# Mutating an antibody Fv against a radical SAM protein

The target was a radical SAM protein from Candidatus Enterovibrio luxaltus, possibly a single domain: MEVKSLTLDKVQAMKEIGVTHPRFGLQTFNQEWRNNFNLTASIEQIKSASKILNDNFDYVSFDILYGMNGQSIEEMEIDLEQVISLNTSNIDIYPIDNVMT

The starting Fv, numbered sequentially along each chain: VH: QVQLVQSGGGLVKPGGSLRLSCAASGFTFSKHWMSWIRQAPGKGLEWVSDIYRGGGSAEYADFVKGRLTISRDNVKNSMYLHMNSLRVEDTAVYYCARSANGFDVWGQGTLVTVSA VL: EIVMTQSPGTLSLSPGETATLSCRASQMVEYNLLAWYQQRRGQAPRLLIYGASIRATDTPDRFRGSGSGTDFILTISRLEPEDFAVYYCQYDPVGQNTFGQGTKLEIK

Structure prediction before any mutation:
């Protein structure tokens, strides 16, 4: 499921066909890393999409990338803090050599 | 029965402080974002703040950052608005609301009057 | 910084008529995060429409939301006396929540 393609109409349709466990690719909350990977969804879009999914489904999984060349521990901690603040059911953490596009 | 019950308003002088309370019942409070919205007398609705369902983060309108602080207690099913350094322009009815697909549950409002 | 502009400011109609209320956003509305609220005098607002066109629980089917992008319409068919109230549109993203200034629907 991609951030930019989400709408409340699509969420309603997903619920009507019985989707219960959507998975959502956040990747990172760090704008500089988002730019480096050409991740075009903004941080504000990610936060809004995350809320939409959490408001409409009991179980939502978010994907976070780690191990970028030059990523500090502090940057990774910030990403995890942001995901935890969304209070989601699951966080999937992936190394950079397994990048999803 | 889903409801939000507000308390804690009143009259305060400029520079003063207040804490508004919002008690939730009839739904799983900890699964929902919560919000404060205000309405000055004779004016429209103005969003004040959101708090994430876990309580670890919040969002604020630009005009209130630093003076008004939202918090929640998921054990007591309650949300608060901590108001400091109040100004005359903060005079309004303050509503708490459940933030879901829109603000789908509202409290009845609490009047805050800031007057010298 | 998004501005939600409603028109008209006041709309005077009779019961049984159809009201058309407009809401225009200064920027594209992301994810169809557009909601409509009704506020009767002396009461808290209540949610009517979310997602631009989805009726909230207990919203009568005479209330219809439409539009996308920057231009949104609330249509109220077969006006009832209780429909004469103030209506607000809202853009509801995380961190940028903004209401329009309201349209007062008053009895002619």
């Amino acid at each position: 499921m991609e951030v930019k393609s989400l709408t409340l109409d699509k969420v309603q349709a997903m619920k009507e066909i019985g989707v219960t466990h959507p998975r959502f690719g956040l990747q990172t909350f760090n704008q500089e890393w988002r730019n480096n990977f050409n991740l075009t969804a903004s941080i504000e879009q990610i936060k809004s999409a995350s809320k939409i999914l959490n408001d409409n489904f009991d179980y939502v999984s978010f994907d976070i990338l780690y191990g970028m060349n030059g990523q500090s521990i502090e940057e990774m901690e910030i990403d995890l803090e942001q995901v935890i603040s969304l209070n989601t059911s699951n966080i999937d953490i992936y190394p950079i050599d397994n990048v999803m596009t | 029965q889903v409801q939000l019950v507000q308390s804690g308003g009143g009259l305060v002088k400029p520079g003063g402080s207040l804490r508004l309370s919002c008690a939730a019942s009839g739904f799983t409070f900890s699964k929902h974002w919560m919000s404060w919205i205000r309405q000055a007398p004779g004016k429209g609705l103005e969003w004040v703040s959101d708090i994430y369902r876990g309580g670890g983060s919040a969002e604020y309108a630009d005009f209130v950052k630093g003076r008004l602080t939202i918090s929640r207690d998921n054990v007591k099913n309650s949300m608060y608005l901590h108001m400091n350094s109040l100004r005359v322009e903060d005079t309004a009815v303050y509503y708490c609301a459940r933030s879901a697909n829109g603000f789908d549950v509202w409290g009845q409002g609490t009047l805050v009057t800031v007057s010298a | 910084e998004i501005v939600m502009t409603q028109s008209p400011g006041t709309l005077s109609l009779s019961p049984g008529e159809t009201a058309t209320l407009s809401c225009r956003a200064s920027q594209m509305v992301e994810y169809n995060l557009l909601a409509w609220y009704q506020q009767r005098r002396g009461q808290a607002p209540r949610l009517l429409i979310y997602g631009a066109s989805i009726r909230a629980t207990d919203t009568p089917d005479r209330f219809r939301g439409s539009g996308s992008g920057t231009d949104f319409i609330l249509t109220i068919s077969r006006l009832e006396p209780e429909d004469f109230a103030v209506y607000y549109c809202q853009y509801d993203p995380v961190g940028q929540n903004t209401f329009g200034q309201g349209t007062k629907l008053e009895i002619k």

All structures and binding outcomes here were predictions, with no experiment behind them.

## Light-chain L33N and S53A

Light-chain L33N with S53A was computed to be neutral against the starting design, which remained the incumbent. Position 33 traded packing on target I52 for target L8, while position 53 gave up only a faint contact with target D9.

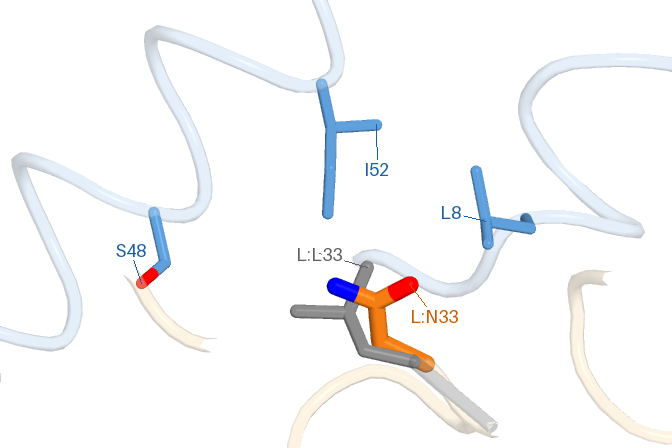
Light-chain L33N, with the old side chain gray, the new one orange, and target L8, S48 and I52 blue. The close-ups each come from a single predicted structure, whose polar contacts are dashed; the description keeps to bonds found in a majority of the models.

## Heavy-chain S30T

Heavy-chain S30T made no appreciable computed difference. The threonine's backbone hydrogen-bonded to target N87, which serine had only grazed, but heavy-chain R53 lost its bond to the target N54 backbone, perhaps cancelling the gain.

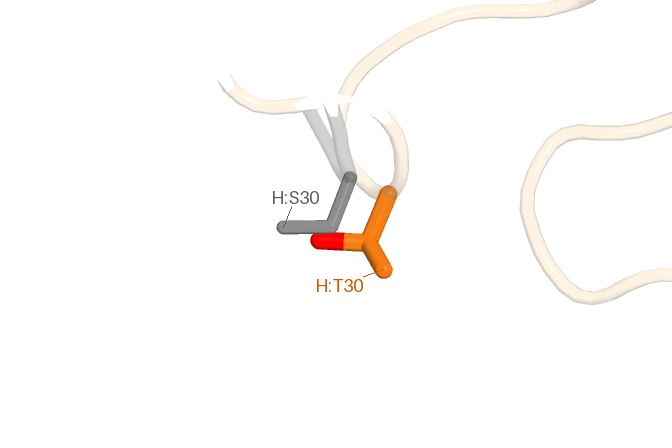
Heavy-chain S30T, with no target residue near enough to draw.

## Light-chain V94Y

Light-chain V94Y was computed to be unfavorable. Valine had nestled against target K47, S48 and K51, with a backbone hydrogen bond to S48. The variant could not be placed reliably, so crowding by the larger ring was only a plausible explanation.

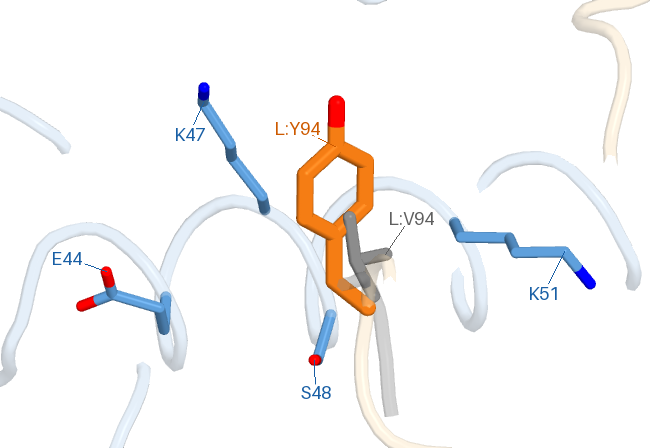
Light-chain V94Y with target E44, K47, S48 and K51.

## Heavy-chain A100K

Heavy-chain A100K, in CDR-H3, was computed to be favorable and became the incumbent. Alanine's backbone bond to target K51 gave way to lysine packing against target D55, where opposite charges may have helped. Heavy-chain S99 and N101 gained backbone hydrogen bonds to target K51 and D55 respectively, although heavy-chain R53 lost one to target N54.

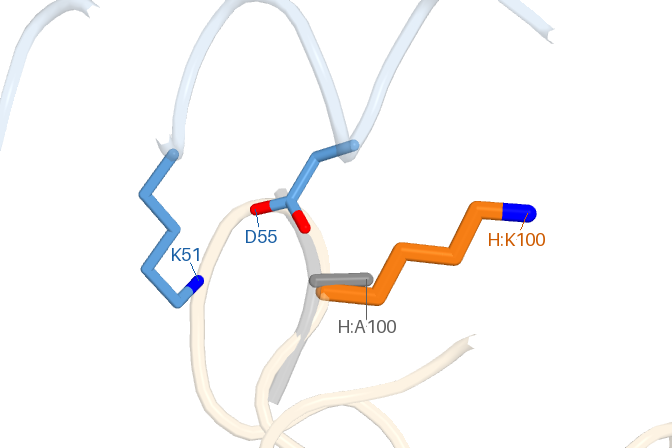
Heavy-chain A100K with target K51 and D55.

## Light-chain N32D

Light-chain N32D was computed to be neutral and was not kept. Asparagine had skimmed target L8 and D9, and aspartate skimmed only L8, suggesting a position too peripheral for the charge to matter.

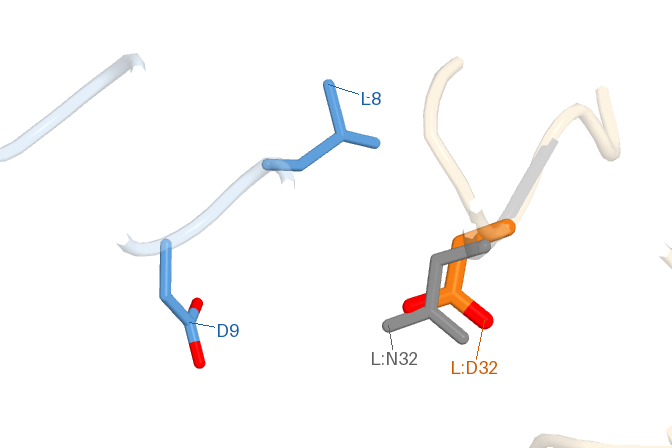
Light-chain N32D with target L8 and D9.

## Heavy-chain N101S

The heavy-chain mutation N101S was computed to be unfavorable. Asparagine had hydrogen-bonded to target N56 and, through its backbone, to target D55. Serine kept neither bond, probably being too short to anchor the loop there.

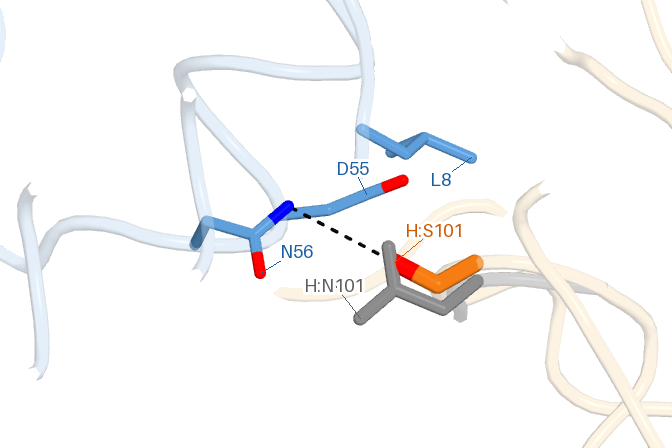
Heavy-chain N101S with target L8, D55 and N56.

## Heavy-chain R53G

For heavy-chain R53G, in CDR-H2, the computed effect was neutral, and the incumbent stayed. Arginine had hydrogen-bonded to target N54 and the backbone of target L86 and N87, whereas glycine merely brushed target S85. Those bonds apparently brought little net benefit.

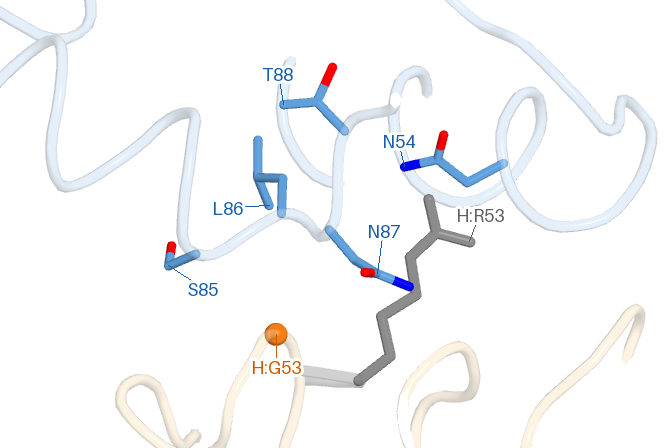
Heavy-chain R53G with target N54 and S85 through T88.

## Light-chain E30H and V94S

Together, light-chain E30H and V94S were computed to be unfavorable. Histidine preserved the hydrogen bond to target Q45. Serine kept the backbone bond to target S48 but lost valine's packing against target S48 and K51, and heavy-chain Y52 came off target L86. Thinner packing was a likely cause, though neither mutation was tested alone.

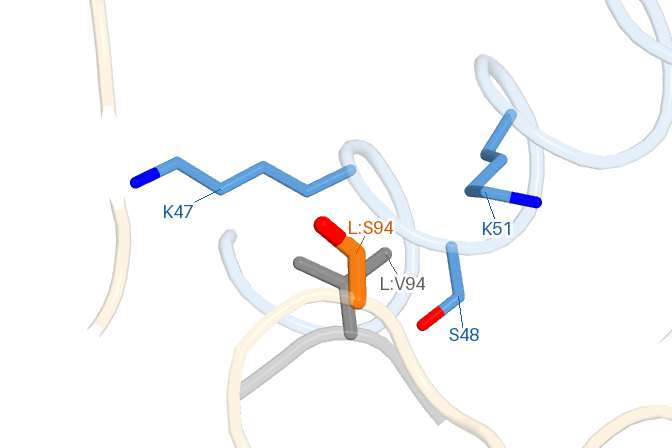
Light-chain V94S with target K47, S48 and K51.

## Heavy-chain W33L, light-chain Y50R and V94K

Combining heavy-chain W33L with light-chain Y50R and V94K was computed to be strongly unfavorable, and no dependable pose emerged. Tryptophan and valine had both rested against target K51, while tyrosine had grazed target L8 and Q12. Losing that packing, or putting lysine near target K47 and K51, could have contributed.

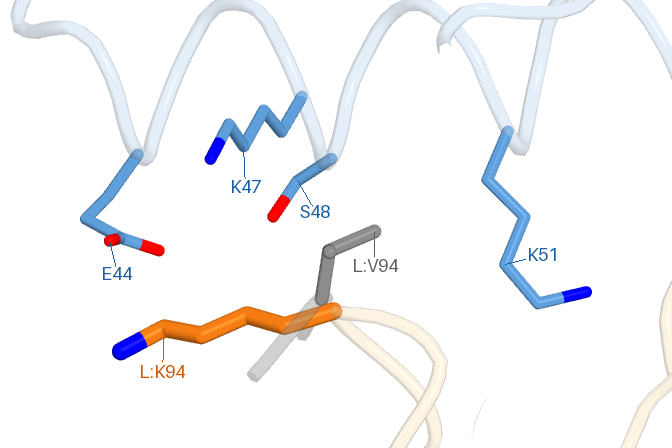
Light-chain V94K with target E44, K47, S48 and K51.

## Light-chain S53G and I54L

Light-chain S53G with I54L, in CDR-L2, was computed to be neutral and was set aside. Leucine covered target L8 and Q12 much as isoleucine had, and glycine gave up only a marginal contact with target D9.

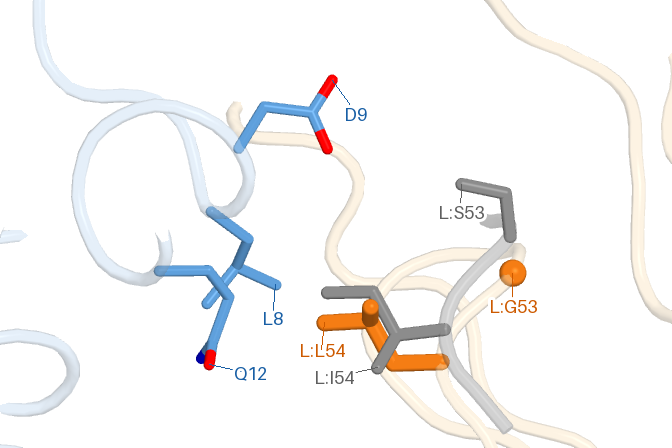
Light-chain I54L and S53G with target L8, D9 and Q12.

## Heavy-chain R53I, light-chain I54F

The variant pairing heavy-chain R53I with light-chain I54F was computed to be favorable and took over as incumbent. Isoleucine replaced arginine's contacts with packing on target T88 and a backbone-to-backbone bond with target S85. Phenylalanine's broader face reached target D9 as well as L8 and Q12. Either mutation could have supplied the gain.

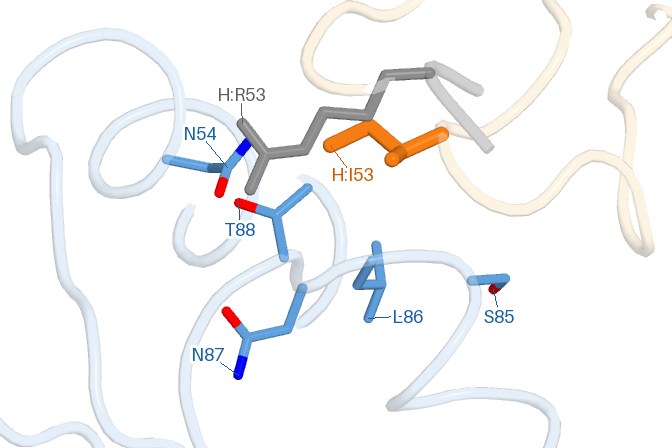
Heavy-chain R53I with target N54 and S85 through T88.

## Heavy-chain Y52E and S99Q, light-chain F54N

Heavy-chain Y52E and S99Q with light-chain F54N were computed to be highly unfavorable. Glutamate retained target S85 but lost tyrosine's packing on target L86 and hydrogen bond to target K47. Glutamine still bonded to target K51, though no longer through its backbone, and asparagine scarcely reached phenylalanine's old patch. Removing the aromatic surfaces plausibly hurt.

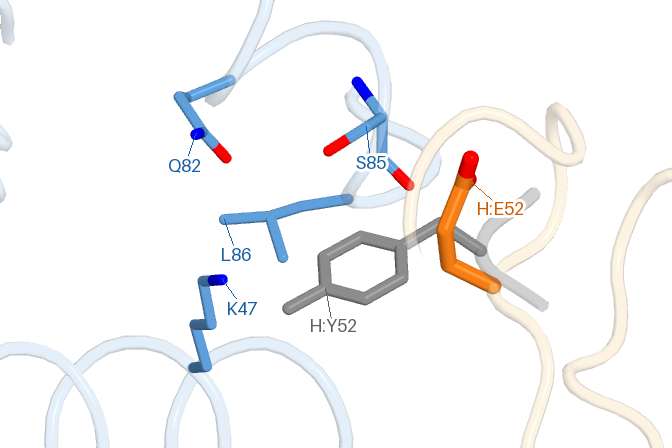
Heavy-chain Y52E with target K47, Q82, S85 and L86.

## Heavy-chain Y52Q and N101P, light-chain L33V

A variant carrying heavy-chain Y52Q and N101P plus light-chain L33V was computed to be strongly unfavorable. The replaced residues had engaged target K47, S85 and L86 (tyrosine), D55 and N56 (asparagine), and I52 (leucine). Proline might have distorted CDR-H3, but without a trustworthy pose the cause remained open.

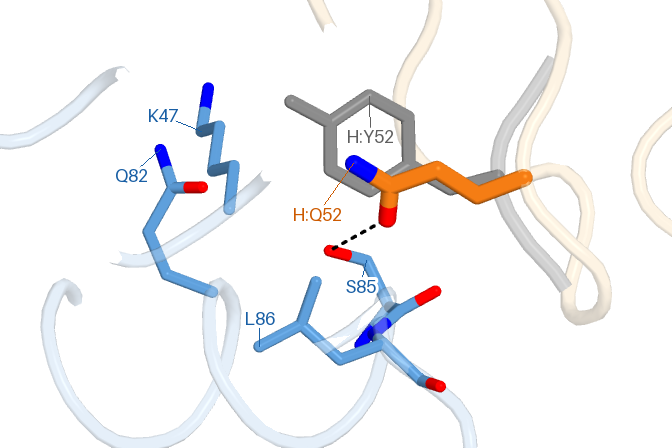
Heavy-chain Y52Q with target K47, Q82, S85 and L86.

## Light-chain Y31F, Y50R and F54L

Light-chain Y31F, Y50R and F54L were computed to be neutral overall, leaving the incumbent in place. Without its hydroxyl, position 31 lost a hydrogen bond to the target V3 backbone, but its packing spread to target K4 and A49. Arginine maintained the framework contact with target L8, and leucine kept L8 while releasing target D9 and Q12. Gains and losses may have balanced.

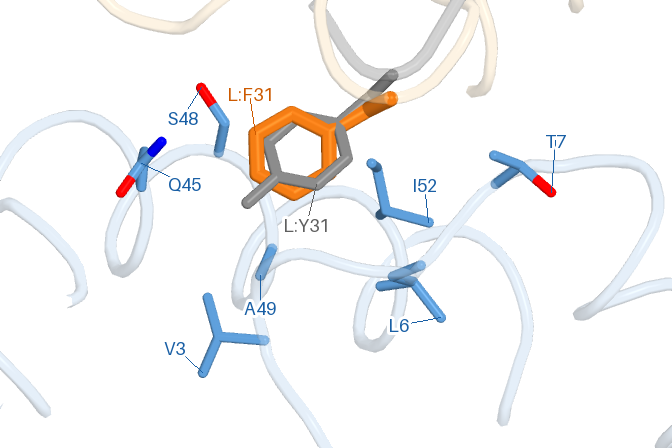
Light-chain Y31F with target V3, L6, Q45, S48, A49 and I52.

## Heavy-chain Y52L, light-chain F54E

Heavy-chain Y52L alongside light-chain F54E was computed to be unfavorable. Leucine held target S85 but lost target L86 and the bond to target K47. Glutamate only grazed target Q12, and was perhaps ill suited to the target's nonpolar L8 and acidic D9. Their effects could not be separated.

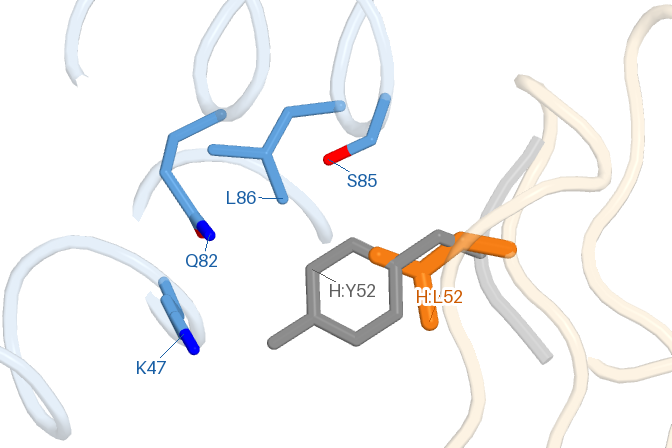
Heavy-chain Y52L with target K47, Q82, S85 and L86.

## Heavy-chain K100R, light-chain F54K and P93S

Heavy-chain K100R with light-chain F54K and P93S was computed to be neutral and was not adopted. Arginine added a hydrogen bond to the target D55 backbone, lysine kept target L8 and formed a salt bridge with target D9, and serine bonded to target E44 and S48. These polar contacts may only have repaid the cost of displacing water.

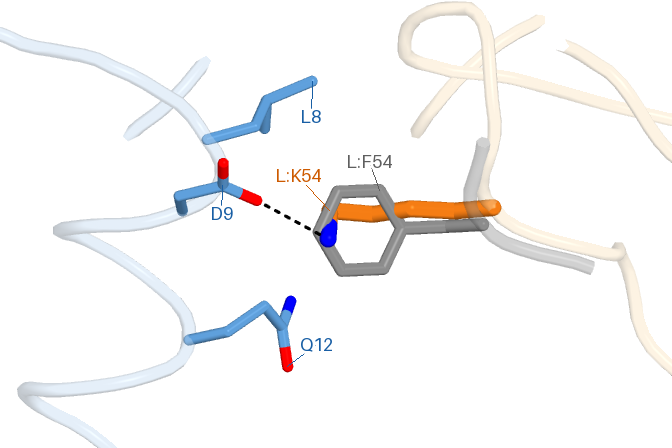
Light-chain F54K with target L8, D9 and Q12.

## Heavy-chain I53P and S57N, light-chain P93F

Heavy-chain I53P and S57N with light-chain P93F were computed to be favorable, giving a new incumbent. Position 53 shifted from target S85 and T88 onto L86, and asparagine reached target Q82 with a hydrogen bond. Phenylalanine lay against target E44, Q45 and S48, where proline had hardly made contact. Jointly, these apparently outweighed the loss of heavy-chain W33's packing on target L86 and heavy-chain Y52's bond to target K47.

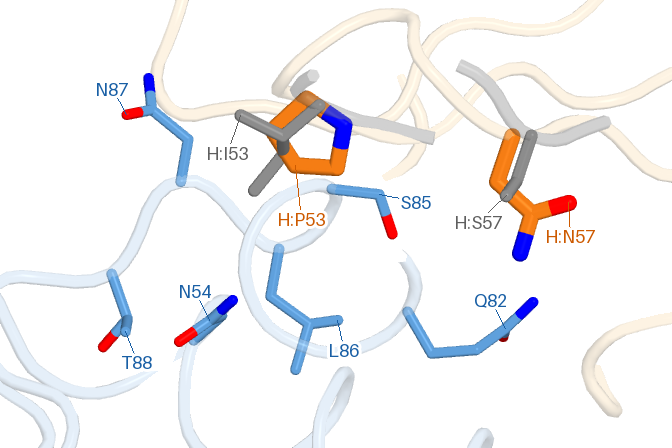
Heavy-chain I53P and S57N with target N54, Q82 and S85 through T88.

## Heavy-chain P53E, light-chain Y31F

Pairing heavy-chain P53E with light-chain Y31F was computed to be unfavorable. Glutamate sat against target N87 instead of L86, heavy-chain Y52 lost its packing on target S85 and L86, and heavy-chain S30 lost its bond to target N87. Phenylalanine kept tyrosine's packing without its bonds to the target V3 and Q45 backbones. Since Y31F had appeared in a neutral variant, P53E was the likelier cause.

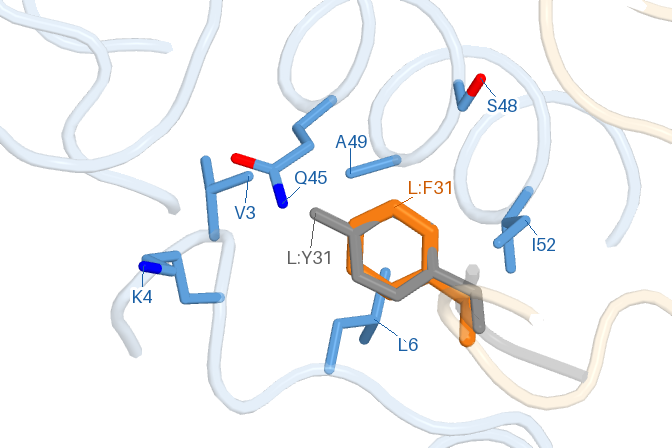
Light-chain Y31F with target V3, K4, L6, Q45, S48 and I52.

## The resulting design

The best design carried heavy-chain R53P, S57N and A100K with light-chain I54F and P93F. It was computed to be far more favorable than the start, with moderate confidence in its interface.

Its sequence: VH: QVQLVQSGGGLVKPGGSLRLSCAASGFTFSKHWMSWIRQAPGKGLEWVSDIYPGGGNAEYADFVKGRLTISRDNVKNSMYLHMNSLRVEDTAVYYCARSKNGFDVWGQGTLVTVSA VL: EIVMTQSPGTLSLSPGETATLSCRASQMVEYNLLAWYQQRRGQAPRLLIYGASFRATDTPDRFRGSGSGTDFILTISRLEPEDFAVYYCQYDFVGQNTFGQGTKLEIK

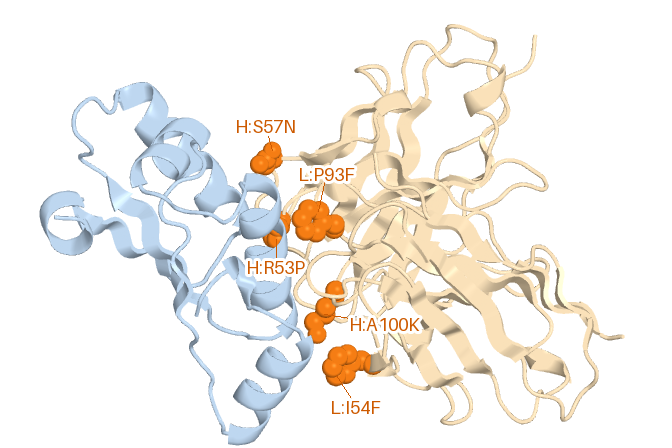
The final complex, with the target pale blue, the binder pale orange and mutated side chains as orange spheres.

## What this target wants

The predictions favored close packing along the target stretch from E44 to I52: aromatic rings at light-chain 31 and 93, compact valine at light-chain 94, and heavy-chain W33 against target K51. Heavy-chain Y52 and a nonpolar residue at heavy-chain 53 suited the target's S85 to T88 region. Light-chain 54 fared best when it covered target L8, as phenylalanine did, though leucine and lysine were tolerated in combinations.

Among polar contacts, the predictions favored a long basic side chain at heavy-chain 100 beside target D55, and asparagine at heavy-chain 101 for target N56. Heavy-chain S99, E59 and N57 completed the modelled interface at target K51, K47 and Q82 respectively.

The clearest mutations to avoid were light-chain V94Y and heavy-chain N101S. Evidence from combined mutations also argued against serine or lysine at light-chain 94, replacing heavy-chain Y52, and glutamate at heavy-chain 53 or light-chain 54. Extra hydrogen bonds did not reliably improve predicted binding.